Designing a helical minibinder against an Actinomycetota endonuclease

How does a pair of helices grip a surface that mixes charged side chains, small hydrophobic patches and exposed backbone? That is the problem posed by this site on an endonuclease from Actinomycetota. Covering nonpolar surface is generally favorable, but every polar group covered along with it loses water and needs a new partner.

The target sequence, which may be one domain of the enzyme: MAEILARDGAECIWCRRPIDVGLVEATTEHLVPRIKGGPSIIENEVAACRRCNGQRGHVTPAEWIDECERRGWEPNRTAVIAALRRLETAFAERGGMRRIRPYVASQLRRLTKHERKN

The starting minibinder, 89 residues long: NKEEKEEEIDEIEDYGDEIKKKITKFFEKLVKELEKEGDELLKNAKSPEERRKIEEDVDEKFEELMEEYDKVMAKLFKKVRKEIEEIEQ

Backbone model:
Amino acid sequence: MAEILARDGAECIWCRRPIDVGLVEATTEHLVPRIKGGPSIIENEVAACRRCNGQRGHVTPAEWIDECERRGWEPNRTAVIAALRRLETAFAERGGMRRIRPYVASQLRRLTKHERKN
Amino acid sequence: NKEEKEEEIDEIEDYGDEIKKKITKFFEKLVKELEKEGDELLKNAKSPEERRKIEEDVDEKFEELMEEYDKVMAKLFKKVRKEIEEIEQ
């Protein structure tokens, strides 16, 4: 947990509520679910409050960001994109993770399409 | 009051997590069966081309399983989210 909070900030990645002040219970969650091949490595873990963890389920990062934005929240899109890019780097350096390559690529395309200016 | 709402939300989240675990275990079993069938086909593969085709077919079926898993999970967590929103009002 502490390493993730130092990396991404001491707040829920989705709703931005502060985690380390004792008011909001938090957990680590897999960005890419285990059943889809999401590895148990820190690059695939983010900090989320119990509310967001309990309500996101296993929807994709982009879909959950859309839902967070519909609720008027400001999800940490930058940290989510960074996590997905770190997963790509981990795949290139360590091998394996064949099944998450399309998932990660698709999510990065979806999350960055509004930032691709033509 | 606030404490009663928090307890109700915890109960809903726990119930949703219980169902999530059951659904996940069911689909994990289907993935294992798919992989076992793929491994059997690969034992008999006679060329890199035949091996590649088998792997592509398994990957396609895996994606179909994950699409169905996503549909079932989306329904579960949409309901979980709605029930919690009603309590927070």

Every verdict on binding here, like every structure, is computed rather than measured.

In the starting model, the binder's second helix makes most of the interface. Its Phe62, Met66 and Tyr69 lie around target Ile35, Lys36 and Arg99, with Tyr69 also hydrogen bonding to target His58. Further along, binder Met73, Phe77, Arg81 and Ile84 follow the target segment from His58 back to Gln55. Binder Asp59 and Asp70 form salt bridges with target Arg98 and Lys36, respectively. From the first helix, Glu28 rests on target Ile35 and Glu35 pairs with target Arg99. Each variant is made from, and compared with, the best design so far, which we call the template.

Checked in silico, Y69S, F77M and E88R together look like a downgrade. All lie in the second helix. In the template, Tyr69 contacts target Ile35 and His58, Phe77 covers target Gln55 and Gly57, and Glu88 has no stable partner. The variant cannot be placed reliably on the target, so its new contacts are unknown. Losing both aromatic rings is a plausible cause, though no mutation is isolated. The starting design remains the template.

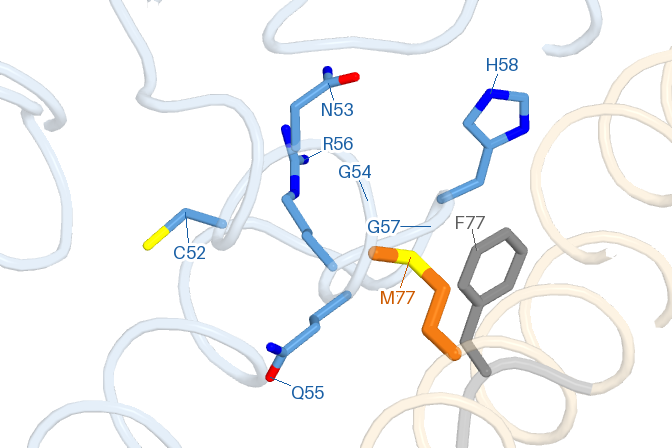
F77M overlaid on the template's pose near target Gln55, Gly57 and His58, with the old side chain gray, the new one orange and target residues blue. The close-ups each come from a single predicted structure, whose polar contacts are dashed; the description keeps to bonds found in a majority of the models.

For K20Q, E56D and M73I, the prediction is enhanced affinity. In the first helix, Lys20 only grazes target His58, whereas Gln20 lies against Gly57 and His58 and hydrogen bonds to the His58 backbone. In the second, Ile73 keeps methionine's contact with target His58 and adds Val59, while position 56 has no steady contact before or after. Binder Glu63, Asp70 and Phe77 also gain contacts with target Pro102, Thr60 and Val59, respectively. A closer fit around the target loop probably helps, but the credit belongs to the set. This variant becomes the template.

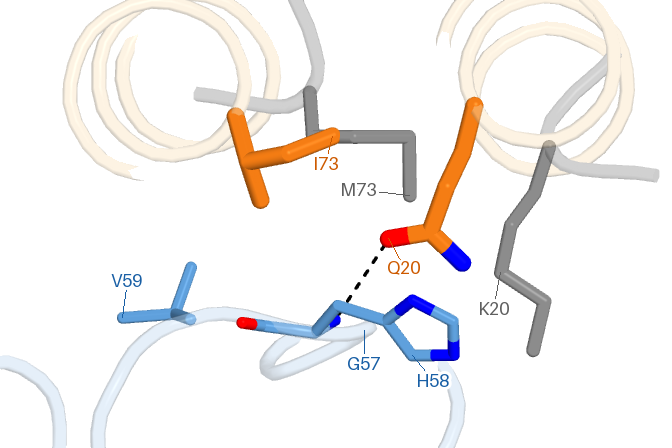
K20Q and M73I beside target Gly57, His58 and Val59.

With M66Y, predicted affinity for the target worsens. Met66, in the second helix, nestles against target Ile35 and Lys36. Tyrosine keeps Lys36 and gains packing and a hydrogen bond with target Arg99, but it leaves Ile35, and binder Phe62 loses touch with Lys36. The new bond apparently does not repay the packing that a flexible methionine allows, so Met66 stays.

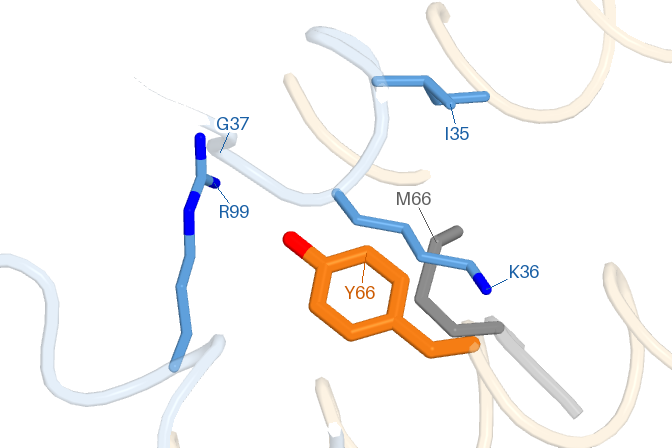
M66Y beside target Ile35, Lys36 and Arg99.

The F62T variant is predicted to bind far more weakly than the template. Phe62, a helical turn from Met66, lies against target Lys36 and Arg99, whose long side chains offer a ring considerable surface despite their charges. Threonine is probably too short to reach them, and the model finds no convincing arrangement for the complex.

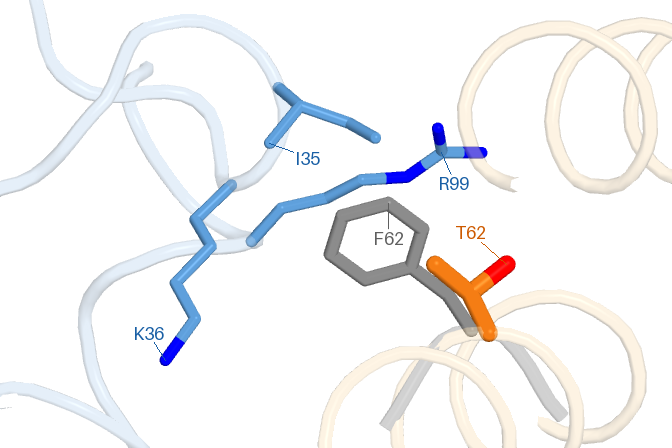
F62T overlaid on the template's pose near target Ile35, Lys36 and Arg99.

In silico, the combination of T24Y, M66Y and R81Y looks like a large downgrade. In the template, Thr24 of the first helix joins Met66 on target Ile35. Arg81 hydrogen bonds to the backbone of target Gln55, leans on Trp64 and pairs with Glu67. No dependable complex emerges with the tyrosines. M66Y is already unfavorable alone, and the shares of the other mutations cannot be separated.

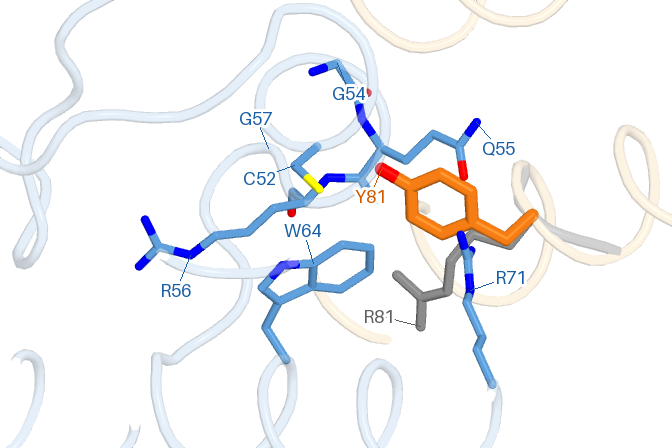
R81Y overlaid on the template's pose near target Gln55, Trp64 and Arg71.

For Q20Y, E28M and D70F, the prediction is sharply reduced affinity. These mutations remove the glutamine that bonds to the backbone of target His58, the glutamate on target Ile35, and the aspartate paired with target Lys36. The variant's position on the target is uncertain. Trading matched polar groups for hydrophobic bulk may be the trouble, although any of the mutations could dominate.

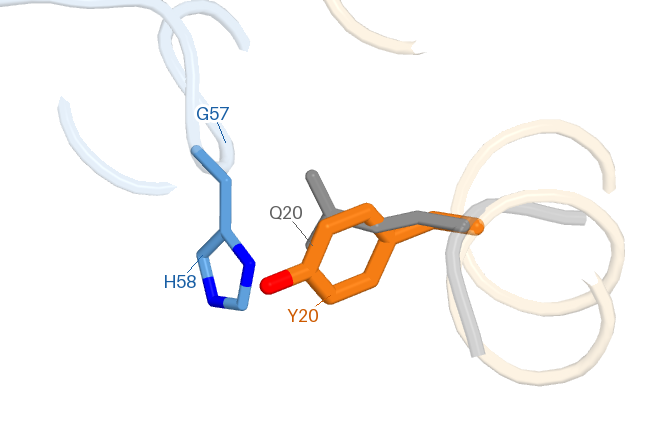
Q20Y overlaid on the template's pose near target Gly57 and His58.

With F77H, predicted affinity falls steeply. Binder Phe77 spreads across target Gln55, Arg56, Gly57 and Val59, where the glycine leaves the backbone open to a flat ring. Histidine is also flat, but it is smaller and more polar, and it gives no trustworthy model of the complex. We can infer that an aromatic shape alone is insufficient here.

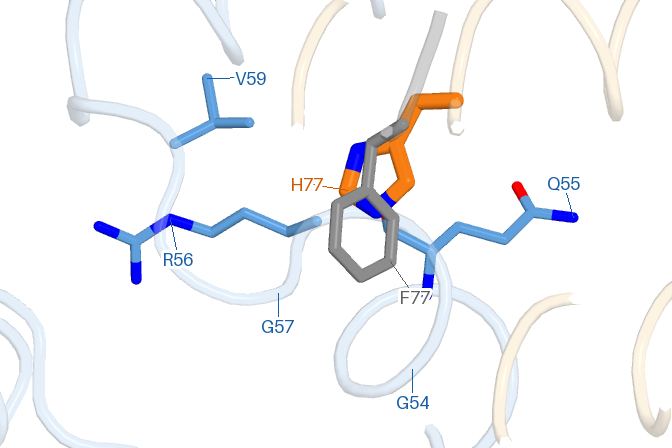
F77H beside target Gln55, Arg56, Gly57 and Val59.

The F62Y variant is expected to bind far more weakly than the template. It merely adds a hydroxyl to the ring lying on target Lys36 and Arg99, yet the binder no longer settles into a clear position. The hydroxyl may be crowded, or buried without a partner. Taken with F62T, this suggests that position 62 needs both the size and the nonpolar character of phenylalanine.

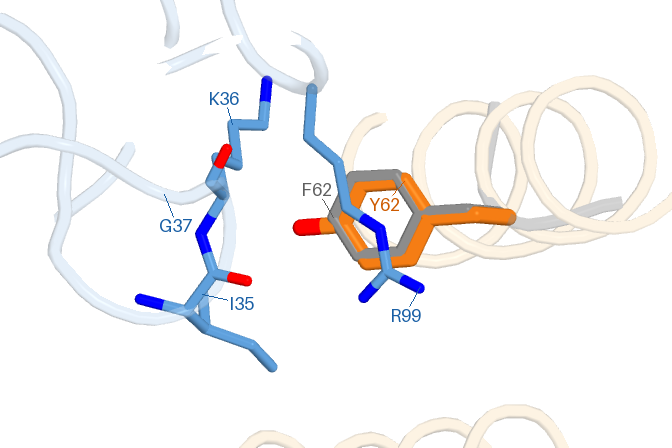
F62Y overlaid on the template's pose near target Lys36, Gly37 and Arg99.

Checked computationally, K78D looks like a major downgrade. Lys78, in the second helix, forms a salt bridge with target Glu63. Aspartate would replace that attraction with a negative charge facing an acidic residue. This is a likely explanation, though the variant's modelled complex is too uncertain to confirm it.

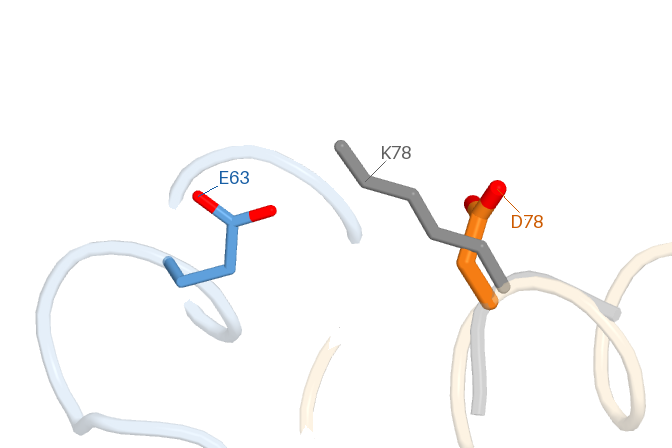
K78D overlaid on the template's pose near target Glu63.

E13R is predicted to be about neutral for affinity. Glu13, in the first helix, hydrogen bonds to target Gln55. Arginine lies against Gln55 instead and brings its charge near target Arg71. Among other shifts, binder Asp56 gains a salt bridge with target Arg98, and binder Arg81 stops packing against target Glu67. Gains and losses seem to cancel, and the template is unchanged.

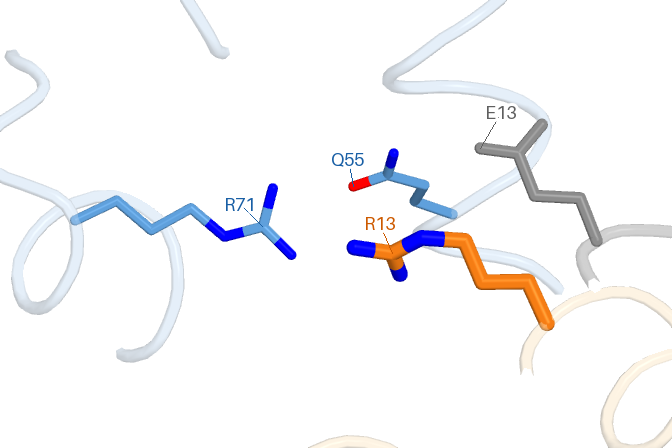
E13R beside target Gln55 and Arg71.

With A74D, computed affinity worsens. Ala74, in the second helix, only brushes target Val59 and Glu63. Aspartate puts a negative charge beside that glutamate, while binder Asp70 loses target Thr60 and binder Ile73 loses target Val59. As with K78D, an acid seems poorly suited to this part of the surface.

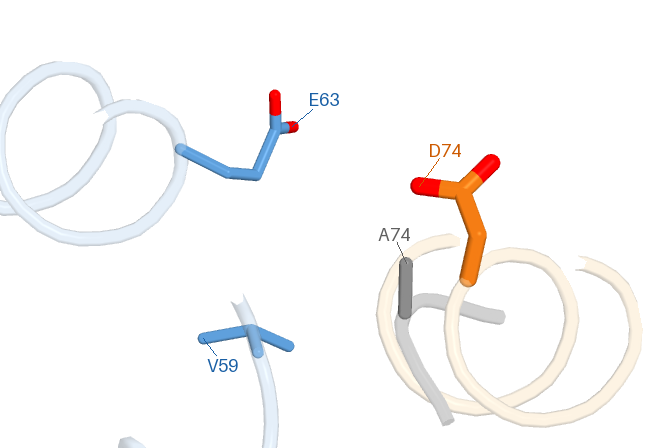
A74D beside target Val59 and Glu63.

The E63K variant is predicted to bind much more weakly than the template. This is the binder's own Glu63, in the second helix, which rests on target Pro102. The lysine variant has no well-defined placement, and the proline contact does not explain so large an effect. Repulsion from target Arg98 and Arg99 is one possibility.

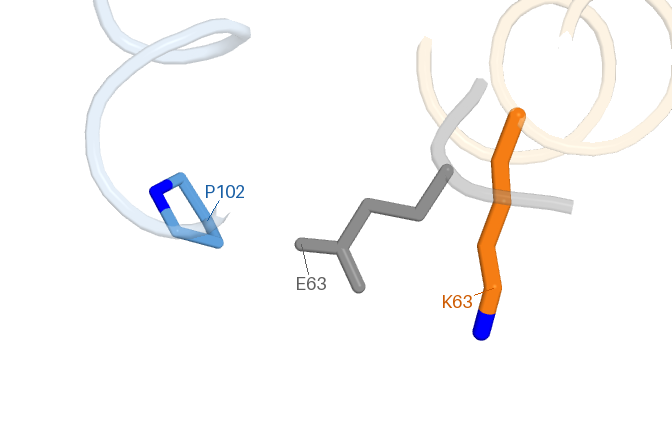
E63K beside target Pro102.

In silico, E13T looks like an upgrade. Threonine gives up glutamate's hydrogen bond to target Gln55 and sits against Gly54, while binder Arg81 gains packing on Gln55. Since glutamate and arginine perform alike at position 13, the sign of the charge seems unimportant, and a compact, neutral side chain may simply fit better against the glycine. Thr13 enters the template.

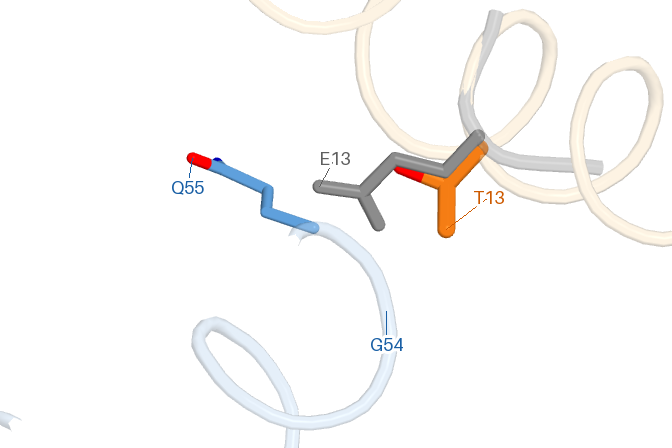
E13T beside target Gly54 and Gln55.

For Q20K, E28K and E85Q, the prediction is greatly reduced affinity. In the template, Gln20 bonds to the backbone of target His58 and Glu28 touches target Ile35. Glu85, near the end of the second helix, pairs with target Arg70 while lying close to Glu67. The new contacts cannot be read with confidence. Each mutation makes the binder more positive, which may be costly at a site rich in arginine, but their effects are entangled.

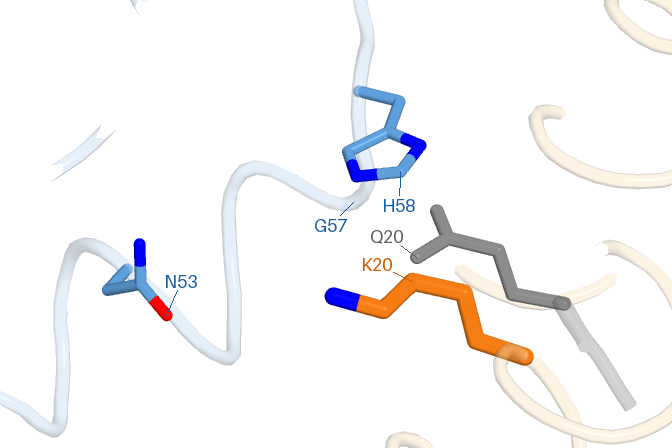
Q20K beside target Asn53, Gly57 and His58.

With R81W, predicted affinity improves. Tryptophan preserves arginine's hydrogen bond to the backbone of target Gln55 and its packing on Trp64 and Glu67, and trades packing on Gln55 for Val59. The salt bridge to Glu67 goes, as does one between binder Asp10 and target Arg50, but so does the positive charge beside target Arg71. The indole probably suits this spot because it combines a hydrogen bond donor with a broad, uncharged face. Trp81 is carried forward.

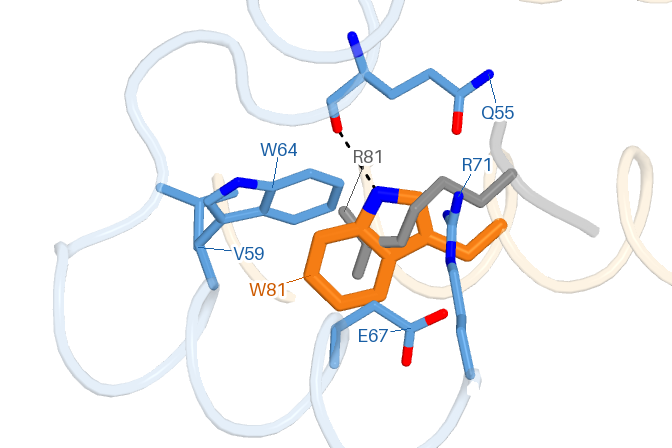
R81W beside target Gln55, Val59, Trp64, Glu67 and Arg71.

The E68D variant is expected to bind about as strongly as the template. Position 68 is in the second helix, but neither acid makes a lasting contact with the target, so shortening the side chain presumably matters little. The template keeps Glu68.

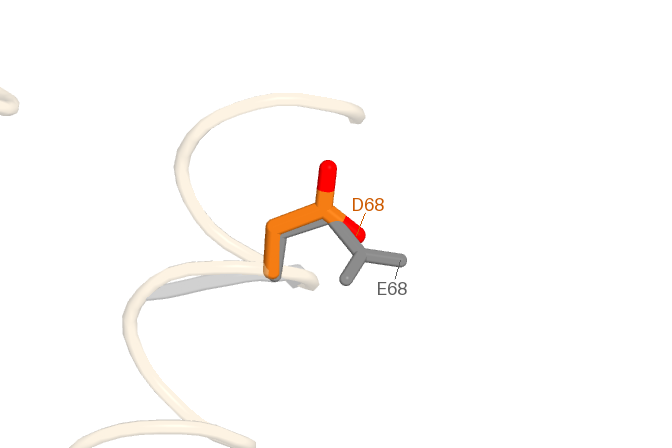
E68D, with no target residue close enough to be drawn.

Checked in silico, W81L looks like a large downgrade. Leucine still touches target Glu67, but loses Val59, Trp64 and the hydrogen bond to the Gln55 backbone. Binder Phe77 also comes away from target Gln55, Arg56 and Gly57. Hydrophobicity alone appears inadequate: arginine and tryptophan both offer reach and a donor, which may also help seat the neighboring ring.

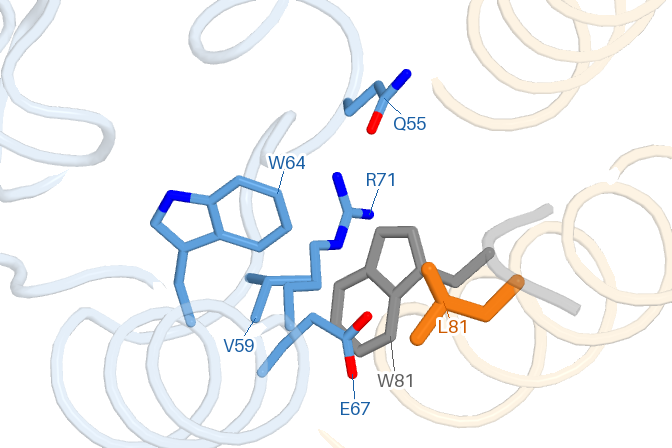
W81L beside target Gln55, Val59, Trp64 and Glu67.

D17Q is predicted to be roughly neutral for affinity. Asp17, in the first helix, has no regular partner, whereas glutamine hydrogen bonds to the backbone of target Gly54. Binder Asp10 also regains its salt bridge with target Arg50. The added contacts bring no clear benefit, perhaps because they only replace interactions with water, and the mutation is not retained.

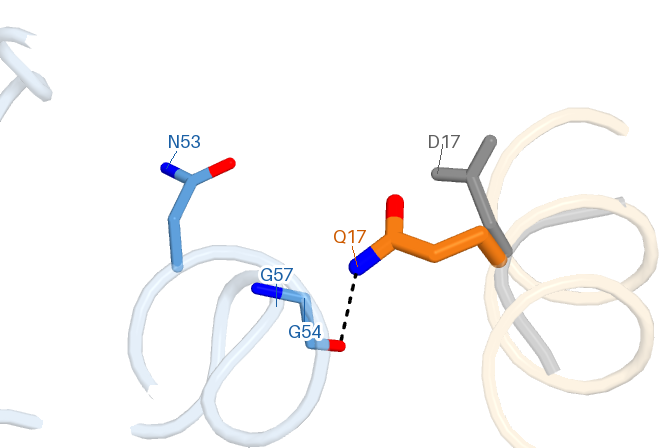
D17Q beside target Asn53, Gly54 and Gly57.

The best design overall carries E13T, K20Q, E56D, M73I and R81W. Its interface is modelled with confidence, and it is predicted to bind far better than the starting design.

Its sequence: NKEEKEEEIDEITDYGDEIQKKITKFFEKLVKELEKEGDELLKNAKSPEERRKIEDDVDEKFEELMEEYDKVIAKLFKKVWKEIEEIEQ

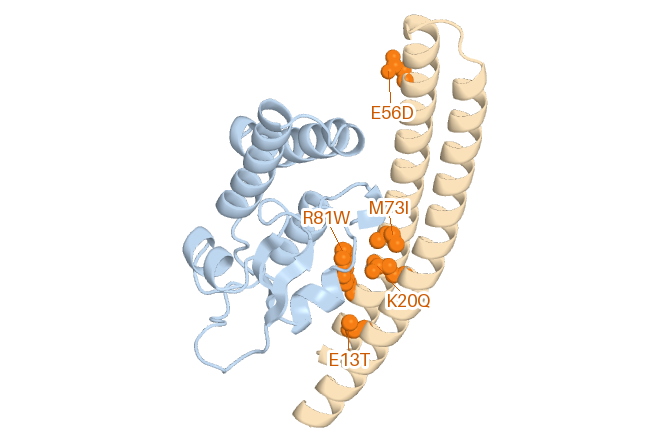
The whole final complex, with the target pale blue, the binder pale orange and the side chains that differ from the start as orange spheres.

What, then, does this target want? The predictions favor a largely hydrophobic stripe along the binder's second helix. It needs phenylalanine at 62 against target Lys36 and Arg99, flexible methionine at 66 against Ile35 and Lys36, and a nonpolar ring at 77 over the segment around Gly57. Position 81 does best with a large side chain that can hydrogen bond to the backbone of target Gln55, with tryptophan preferred. Binder Tyr69, Ile73 and Gln20 surround target His58, though they are tested only in combinations, and a small, neutral threonine at 13 suits target Gly54.

Around this stripe, the favored design matches charges locally: binder Lys78 faces target Glu63, while binder Glu35, Asp59 and Asp70 face target Arg99, Arg98 and Lys36. The predictions argue against acids at binder positions 74 and 78, lysine at 63, tyrosine at 66, leucine at 81, and smaller or more polar replacements for either interface phenylalanine. They also give little reward for an extra hydrogen bond in itself, especially when it comes at the cost of existing packing.